The target is an ERCC4 domain-containing protein from Archangiaceae: MPSASHFEFDDSQWPLLIIRIPRTPTADEMEEYLARRLEYMKRHEHHVILYDTRELRLASNAMNQRQVEWLRKHDELILETLLGAVVIITSPLNRLTASAIMHFKKPTTPYSIASSMPDAVRWAADCLQQAGYFTEAHRIRQHFASSASGQSGA

The starting design is a 67-residue minibinder: DDSREILKSMIKALKEARKRASGEERKPIQRAIDLLEDYLDDDDDYDEEELAQIVKNAEFLILLLQQ

Predicted structure:
Amino acid sequence: MPSASHFEFDDSQWPLLIIRIPRTPTADEMEEYLARRLEYMKRHEHHVILYDTRELRLASNAMNQRQVEWLRKHDELILETLLGAVVIITSPLNRLTASAIMHFKKPTTPYSIASSMPDAVRWAADCLQQAGYFTEAHRIRQHFASSASGQSGA
Amino acid sequence: DDSREILKSMIKALKEARKRASGEERKPIQRAIDLLEDYLDDDDDYDEEELAQIVKNAEFLILLLQQ
Repeated sequence: MPSASHFEFDDSQWPLLIIRIPRTPTADEMEEYLARRLEYMKRHEHHVILYDTRELRLASNAMNQRQVEWLRKHDELILETLLGAVVIITSPLNRLTASAIMHFKKPTTPYSIASSMPDAVRWAADCLQQAGYFTEAHRIRQHFASSASGQSGA
Repeated sequence: DDSREILKSMIKALKEARKRASGEERKPIQRAIDLLEDYLDDDDDYDEEELAQIVKNAEFLILLLQQ
């Protein structure tokens, strides 16, 4: 299935929410994403987000401004529900650029930039564990370990 | 243009952050400085557009991390 044309949400391992970012997000896709993201926040449940951005190529200033507006409007819900977020960036240039910018704009919630899905999942599970969600962290580690070849712990 | 000025401002801020950074934090800062300076030394319009796109993408990703 050619996917990359819209945002995809995977909540099958909730409270881990995995969101795949399309190659070239459109304004309509962005609005659908933001509305759906708000629906998850309205559950009023702690969660960790893993953003799979490996296909992203063409973000725009307009969409960045839209995210700023949305963040400002919903900051109380975000603070109430988001335990942390991790983003997968595989390009070394993109990862270094994002890391450098994050040194100047440190969010108040835990965050990470990972180079692979296994590393991102490990960080997300650690984040849940640090917040006291031990059963959920264990389930998530077990689920993703069974789908990969890694059979020894980190 | 605005993209080039943003990148120059980032380099200046990164160099100031490097002065305050310790050990392991210096490496990614220095790598980012080197990369941005290499791109800015090239007056190729393709390189400038590519760097501007990398910055837009990085900003997109940083905003996602706050949601």

The site is a largely hydrophobic surface of helices, strands and loops. The binder's third helix lies along it, with Phe60 against target Ile21, Pro25 and Met30, Leu61 against target Leu56 and Ile89, and Leu65 against the strand running from target Ala85 to Val87. The binder's first helix covers target Thr97, Ile101 and Phe104.

All structures and binding outcomes here are computed, not measured. Each mutant is made from, and compared with, the best design so far, called the template, which stays the same unless a mutant improves on it. Residues belong to the binder unless labelled as the target's.

Upon p.Gln66Ile and p.Gln67Asn, the complex is predicted to form less readily. Both sit in the binder's C-terminal tail. Position 66 moves from target Leu71 to Met102 and Lys105. Gln67 hydrogen-bonds to target Tyr33, Gln67 and Arg37, whereas the shorter Asn67 only rests against target Leu71 and Ile78. Backbone hydrogen bonds from Phe60 and Leu64 also disappear, so the new contacts may not repay the lost polar ones.

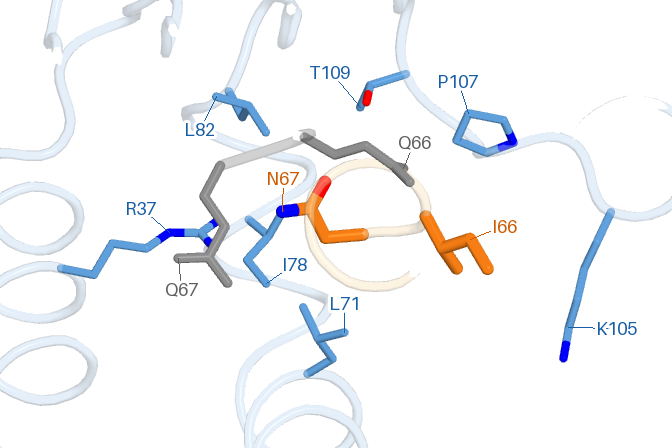
Substitutions p.Gln66Ile and p.Gln67Asn near target Leu71, Ile78 and Lys105, with the old binder laid onto the new pose, old side chains gray, new ones orange and target residues blue. Throughout, dashed lines are the polar contacts of just the one model drawn; the text follows the consensus of the predictions, so the two can differ.

Here's the takeaway for p.Met10Tyr with p.Leu61Phe: predicted binding holds steady. In the first helix, Tyr10 keeps target Ile101 and trades Thr97 for Phe104. Phe61 retains the leucine's partners and adds target Asn94, while Phe60 loses backbone hydrogen bonds. There seems to be room for the rings, but the pair brings no net benefit and is not kept.

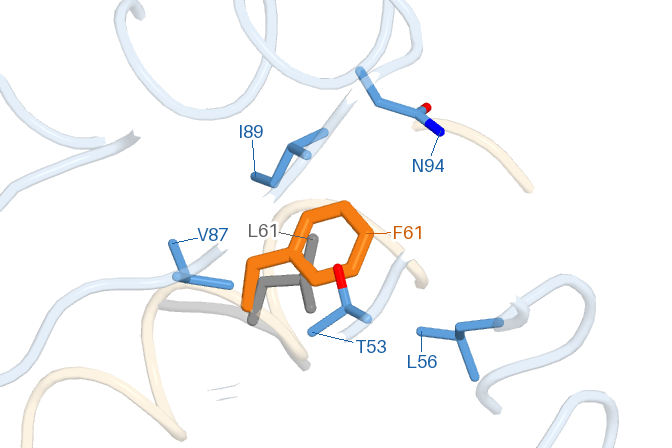
Substitution p.Leu61Phe among target Thr53, Leu56, Ile89 and Asn94.

Honestly, the mutant with p.Lys56Asn and p.Gln67Val looks like an improvement in predicted binding. Asn56, in the third helix, makes the same contacts as the lysine, with target Ser60, Asn61 and Asn64. Val67 abandons the glutamine's hydrogen bonds and settles against target Ile78, Leu79, Thr108 and Thr109. A small hydrophobic side chain plausibly suits that patch, though either substitution could contribute. Both enter the template.

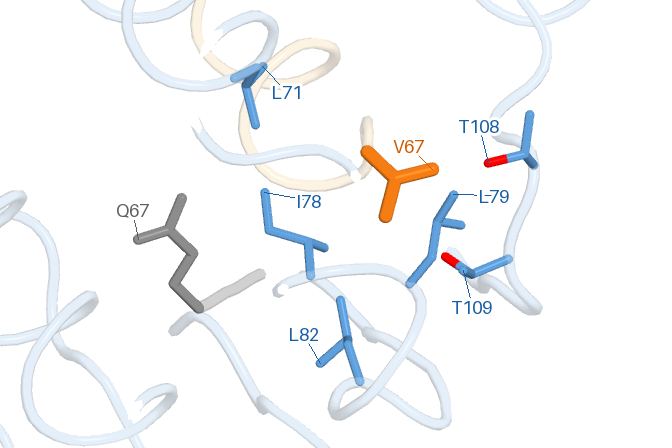
Substitution p.Gln67Val near target Ile78, Leu79, Thr108 and Thr109, with the old binder laid onto the new pose.

The p.Ile29Phe variant probably binds the target far better, according to the prediction. Ile29, in the second helix, touches only target Leu96; the phenylalanine keeps that contact and reaches target Pro92 as well. Aromatic rings stack well against proline, and the broader side chain likely buries more of this hydrophobic surface. Here the gain belongs to a single substitution, and Phe29 joins the template.

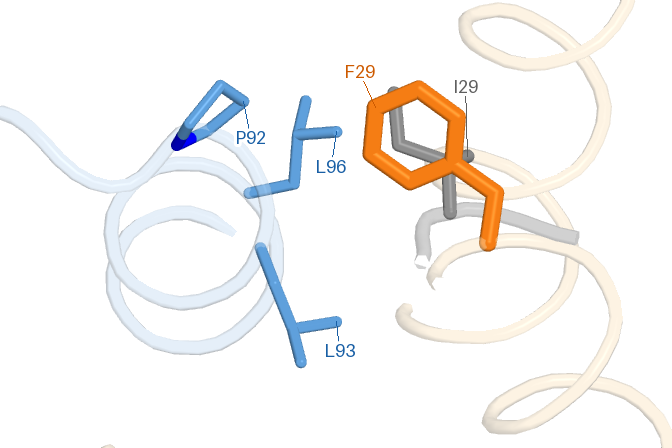
Substitution p.Ile29Phe beside target Pro92, Leu93 and Leu96.

All told, the p.Ala32Asn variant is predicted to bind the target far more weakly. Ala32, about a turn along from Phe29, just grazes target Leu93, and asparagine presses against it. More contact need not help: an amide against a leucine may shed water without finding a hydrogen-bond partner. Contacts also shift further away, with Leu14 leaving target Leu96 and Phe60 leaving target Pro25.

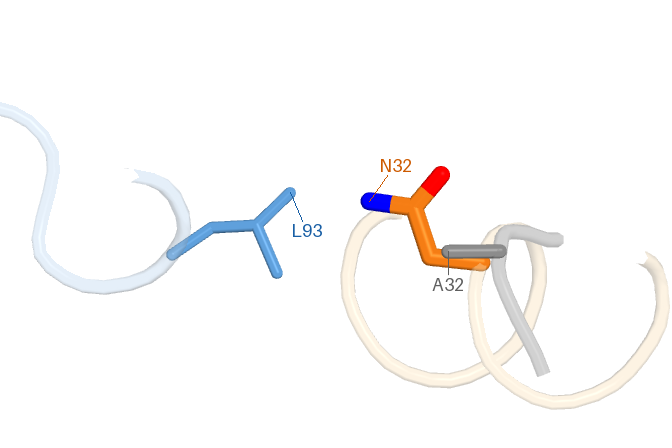
Substitution p.Ala32Asn next to target Leu93.

The p.Val67Leu variant is expected to show weaker binding than the template. Val67 now lies against target Asp75, Ile78, Leu79 and Thr109. Leucine instead returns to the original glutamine's surroundings, target Tyr33, Trp70 and Leu71, with a backbone hydrogen bond to target Arg37. Hydrophobicity alone is evidently not enough, and valine's compact shape may be what fits beside target Ile78 and Leu79.

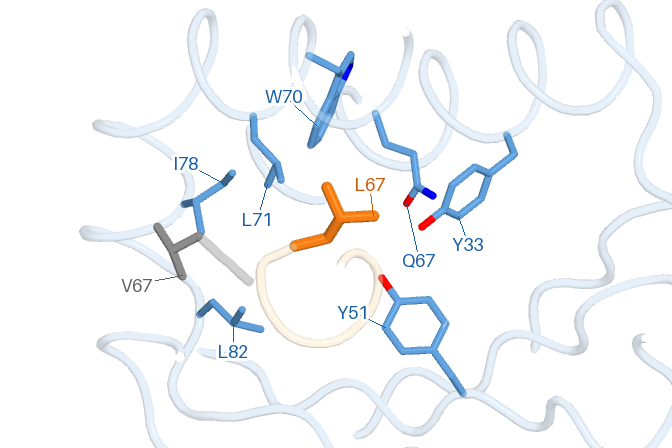
Substitution p.Val67Leu amid target Tyr33, Trp70, Leu71 and Ile78, with the old binder laid onto the new pose.

Upon p.Ala13Ser and p.Leu65Tyr, the modelled complex forms far less readily. Position 13 only brushes target Leu96 with either side chain. Tyr65 keeps target Val87, Met102 and Tyr111 but leaves Ala85 and Val86, extending to target Pro107 and hydrogen-bonding to the backbone of target Ser112. The ring may be too large for the leucine's seat, a cost the new bond would not cover, although Ser13 could share the blame.

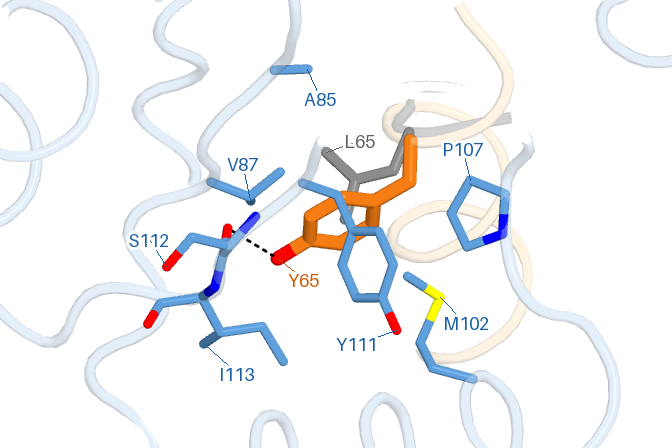
Substitution p.Leu65Tyr among target Ala85, Val87, Met102, Tyr111 and Ser112.

For p.Leu61Ser with p.Leu63Phe, the takeaway is that predicted binding deteriorates sharply. Leu61 fills a hollow formed by target Thr53, Leu56, Ile89, Asn94 and Ala98, of which serine reaches only Ile89. Phe63 meets the same target residues as the leucine: Asn64, Gln67 and Val68. Emptying a mostly hydrophobic hollow is the more obvious cost, but the pair cannot separate the two effects.

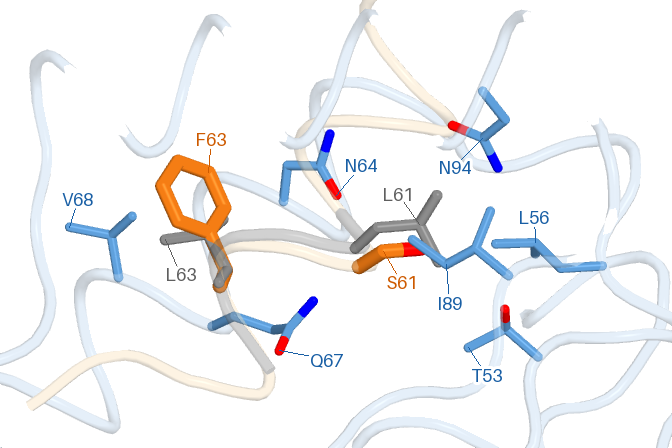
Substitutions p.Leu61Ser and p.Leu63Phe with target Leu56, Asn64, Val68 and Ile89.

Frankly, the mutant with p.Leu14Ala and p.Gln66Lys looks like a big step backward in the predictions. Ala14 still touches target Leu96, with less side chain to offer. In this template, Gln66 hydrogen-bonds to the backbone of target Lys105 and rests on target Pro107; lysine loses the bond and only skims target Leu71 and Pro107. A looser tail and thinner first-helix packing may both matter.

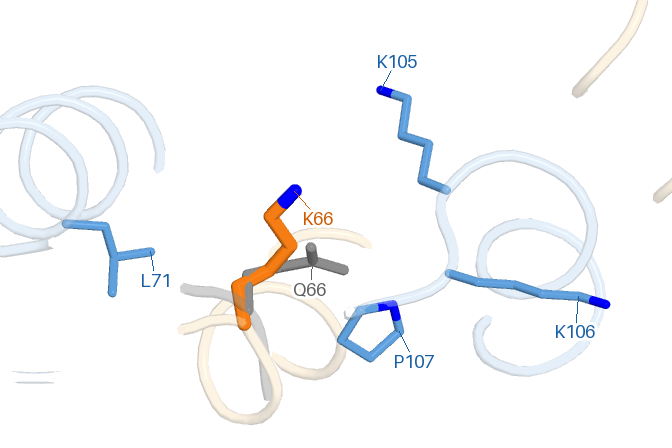
Substitution p.Gln66Lys near target Leu71, Lys105 and Pro107.

The variant with p.Ser9Gly and p.Leu63Phe probably binds far worse, as modelled. Ser9 lies against target Phe104, whereas glycine hardly reaches target Ala100 and tends to destabilize helices. Phe63 again keeps the leucine's partners, but Val67 slips off target Asp75 and Ile78. The binder may be loosened at both ends.

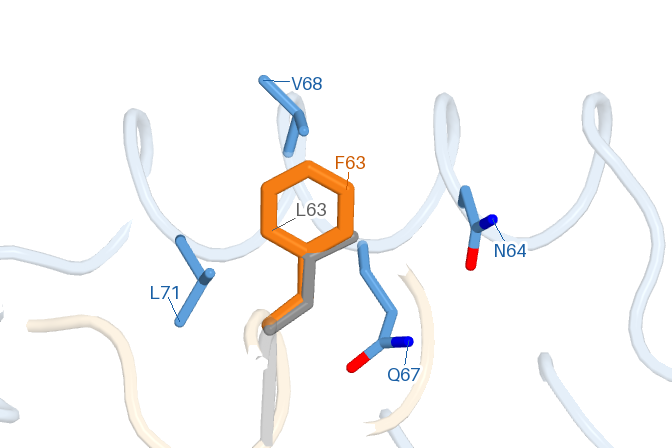
Substitution p.Leu63Phe beside target Asn64, Gln67, Val68 and Leu71.

Taken together, p.Ile54Val and p.Phe60Arg give far weaker predicted binding. No reliable pose emerges, so the new contacts are unknown. In the template, Ile54 makes only glancing contact with target Leu93 and Thr97, while Phe60 nestles among target Ile21, Pro25, Met30, Leu56, Ala59 and Gln67. Losing the ring from that mainly nonpolar pocket, with a charge in its place, is the likelier cause.

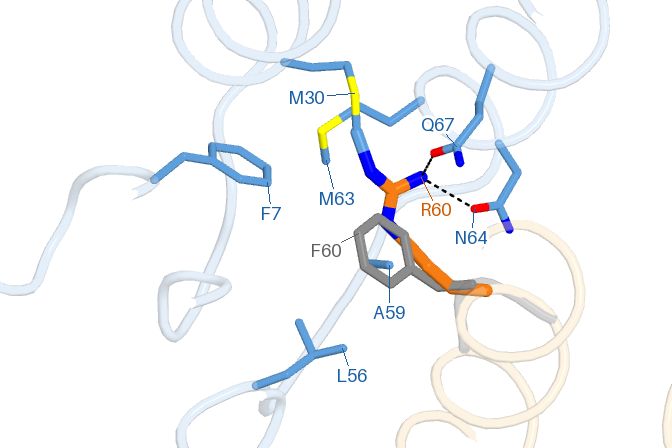
Substitution p.Phe60Arg with target Met30, Leu56, Ala59 and Gln67.

The p.Leu63Ile variant will presumably bind more weakly than the template, going by the prediction. Both isomers touch target Asn64, Gln67 and Val68, so the local contacts do not explain the result. Val67, however, trades target Asp75 and Leu79 for Leu82. As with phenylalanine, a different shape at position 63 may disturb how the end of the helix sits.

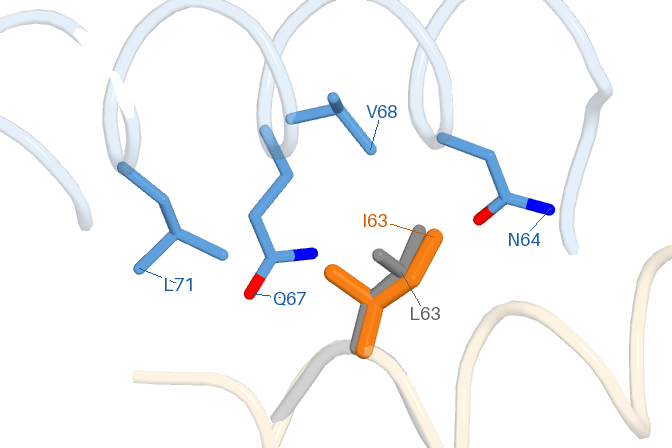
Substitution p.Leu63Ile beside target Asn64, Gln67, Val68 and Leu71.

Upon p.Leu65Tyr and p.Gln66Val, the complex is predicted to form far less readily, and the binder cannot be placed with confidence. The pair removes both the leucine on the target strand and the amide that bonds to the backbone of target Lys105. Tyr65 has now fared badly with different partners, which strengthens the suspicion that it fits poorly.

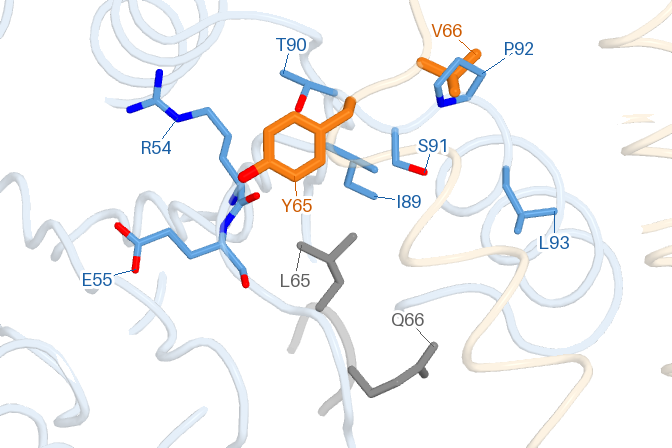
Substitutions p.Leu65Tyr and p.Gln66Val, with the variant laid onto the earlier design's pose and target Arg54, Glu55 and Ile89 to Leu93 drawn.

The takeaway for p.Phe60Ser with p.Leu65Ala is a steep fall in predicted binding. Again there is no trustworthy pose to inspect. Serine and alanine are much smaller than the residues they replace, and would presumably leave both the pocket by target Met30 and the seat by target Val87 unfilled.

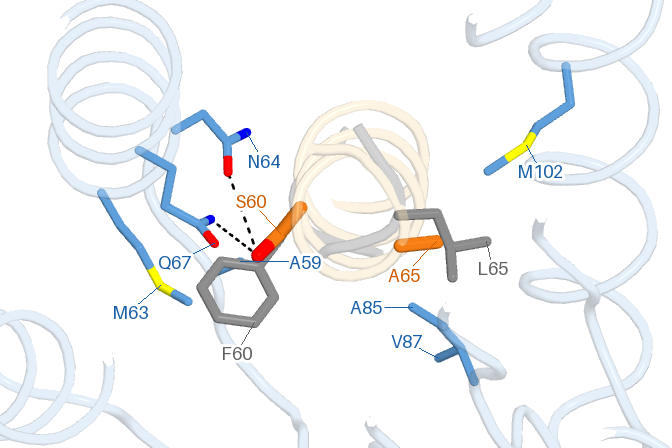
Substitutions p.Phe60Ser and p.Leu65Ala with target Ala59, Gln67, Ala85, Val87 and Met102.

Honestly, the mutant with p.Ser9Phe and p.Glu59Leu looks like a large setback for computed binding. Phe9 adds target Ile101 to the serine's contact with Phe104, but Glu5 loses its hold on that same target ring. In the third helix, Glu59 lies against target Asn64, which leucine scarcely reaches. The contacts explain the size of the drop poorly; extra hydrophobic bulk is clearly no guarantee of a gain.

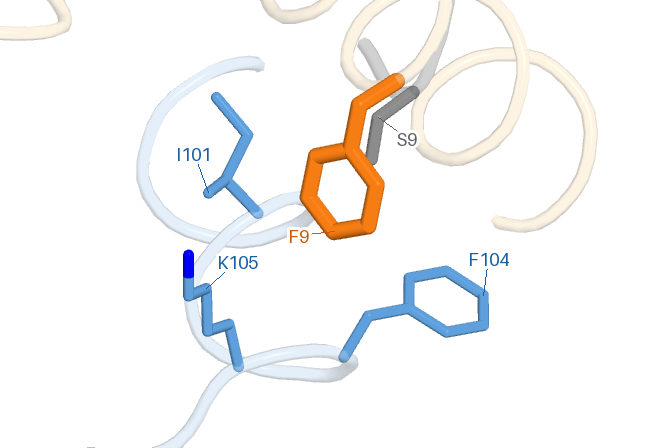
Substitution p.Ser9Phe near target Ile101, Phe104 and Lys105, with the old binder laid onto the new pose.

The variant with p.Phe60Val and p.Leu65Val probably binds far worse, the prediction suggests. It too lacks a dependable pose. Both positions stay hydrophobic, but valine is short and a poorer helix former. Reaching target Met30 and Val87 likely takes the right size and shape as well as nonpolar character.

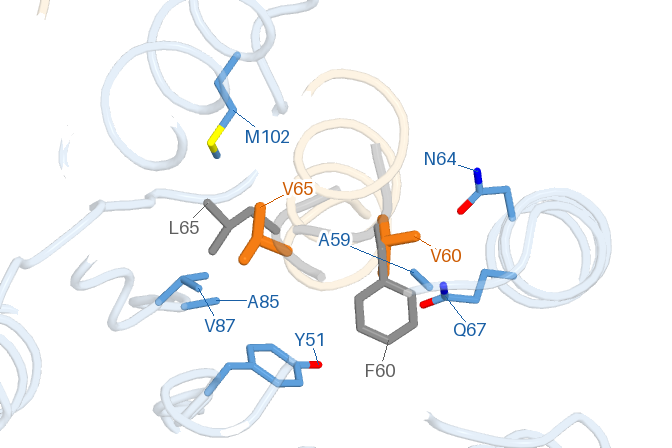
Substitutions p.Phe60Val and p.Leu65Val with target Tyr51, Ala59, Ala85, Val87 and Met102.

All told, the variant with p.Leu63Phe and p.Gln66Trp binds more weakly in the prediction. Phe63 once more finds no new partner. Trp66 rests on target Leu71, giving up target Pro107 and the hydrogen bond to target Lys105, and Val67 leaves target Asp75. The large ring apparently does not make up for what is lost, though Phe63 may also carry a cost.

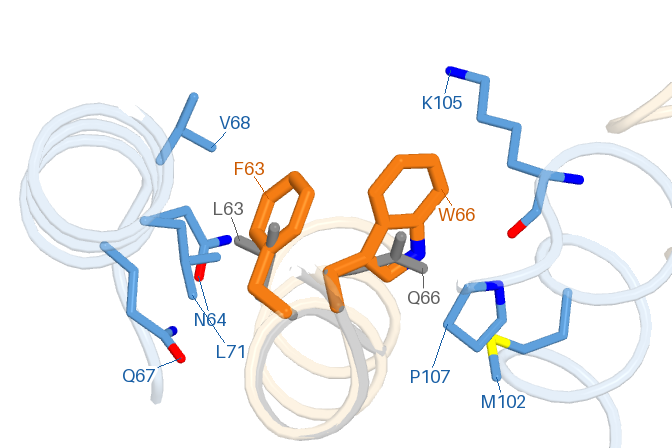
Substitutions p.Leu63Phe and p.Gln66Trp with target Val68, Leu71, Lys105 and Pro107.

The variant with p.Glu5Lys and p.Ile62Val is expected to show stronger binding than the template. Lys5 touches target Phe104 as the glutamate does, and Val62 keeps target Ala98, Ile101 and Met102. Elsewhere, Leu14 gains target Thr97 and Ala17 gains target Leu96. The smaller valine might let the first helix settle closer, or lysine might suit the aromatic ring better, but the contacts cannot decide. Both substitutions are kept.

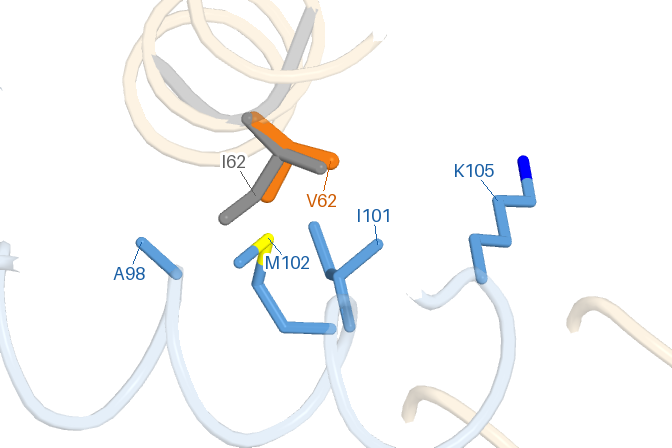
Substitution p.Ile62Val against target Ala98, Ile101 and Met102.

That mutant is the best design overall. It carries p.Glu5Lys, p.Ile29Phe, p.Lys56Asn, p.Ile62Val and p.Gln67Val, has a confidently modelled interface, and is predicted to bind far better than the starting design.

Its sequence is: DDSRKILKSMIKALKEARKRASGEERKPFQRAIDLLEDYLDDDDDYDEEELAQIVNNAEFLVLLLQV

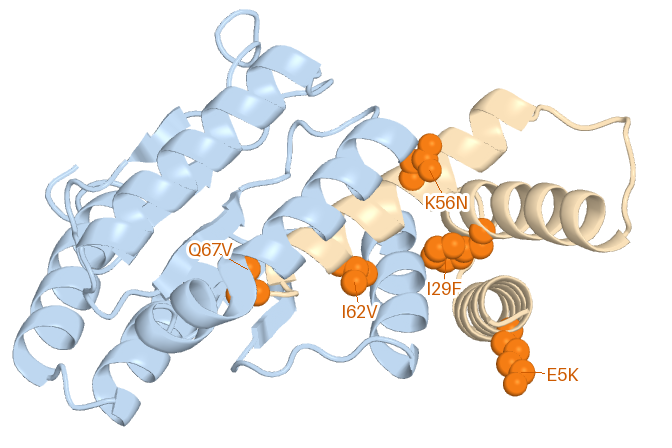
The whole final complex, with the target pale blue, the binder pale orange and the side chains that differ from the start as orange spheres.

For this target, the predictions favor a third helix with closely fitted hydrophobic side chains: phenylalanine at 60 by target Met30, leucine or perhaps phenylalanine at 61 by target Ile89, leucine at 63 by target Val68, and leucine at 65 on the strand around target Val87. Asn56, Asn57 and Gln66 supply hydrogen bonds around this core. The clearest single gain is an aromatic ring at 29, across target Pro92 and Leu96. Compact valines are favored at 62 and 67, although they arrive alongside Lys5 and Asn56, respectively, and only Val67 is supported by a separate comparison. The first helix covers the target from Leu96 to Phe104, and does best here with Ser9 and Leu14 left in place.

The predictions argue directly against asparagine at 32, isoleucine at 63 and leucine at 67. On the weaker evidence of paired substitutions, they also disfavor shrinking or charging position 60, shrinking 61, making 65 either larger or smaller, placing a ring at 63, and replacing Gln66.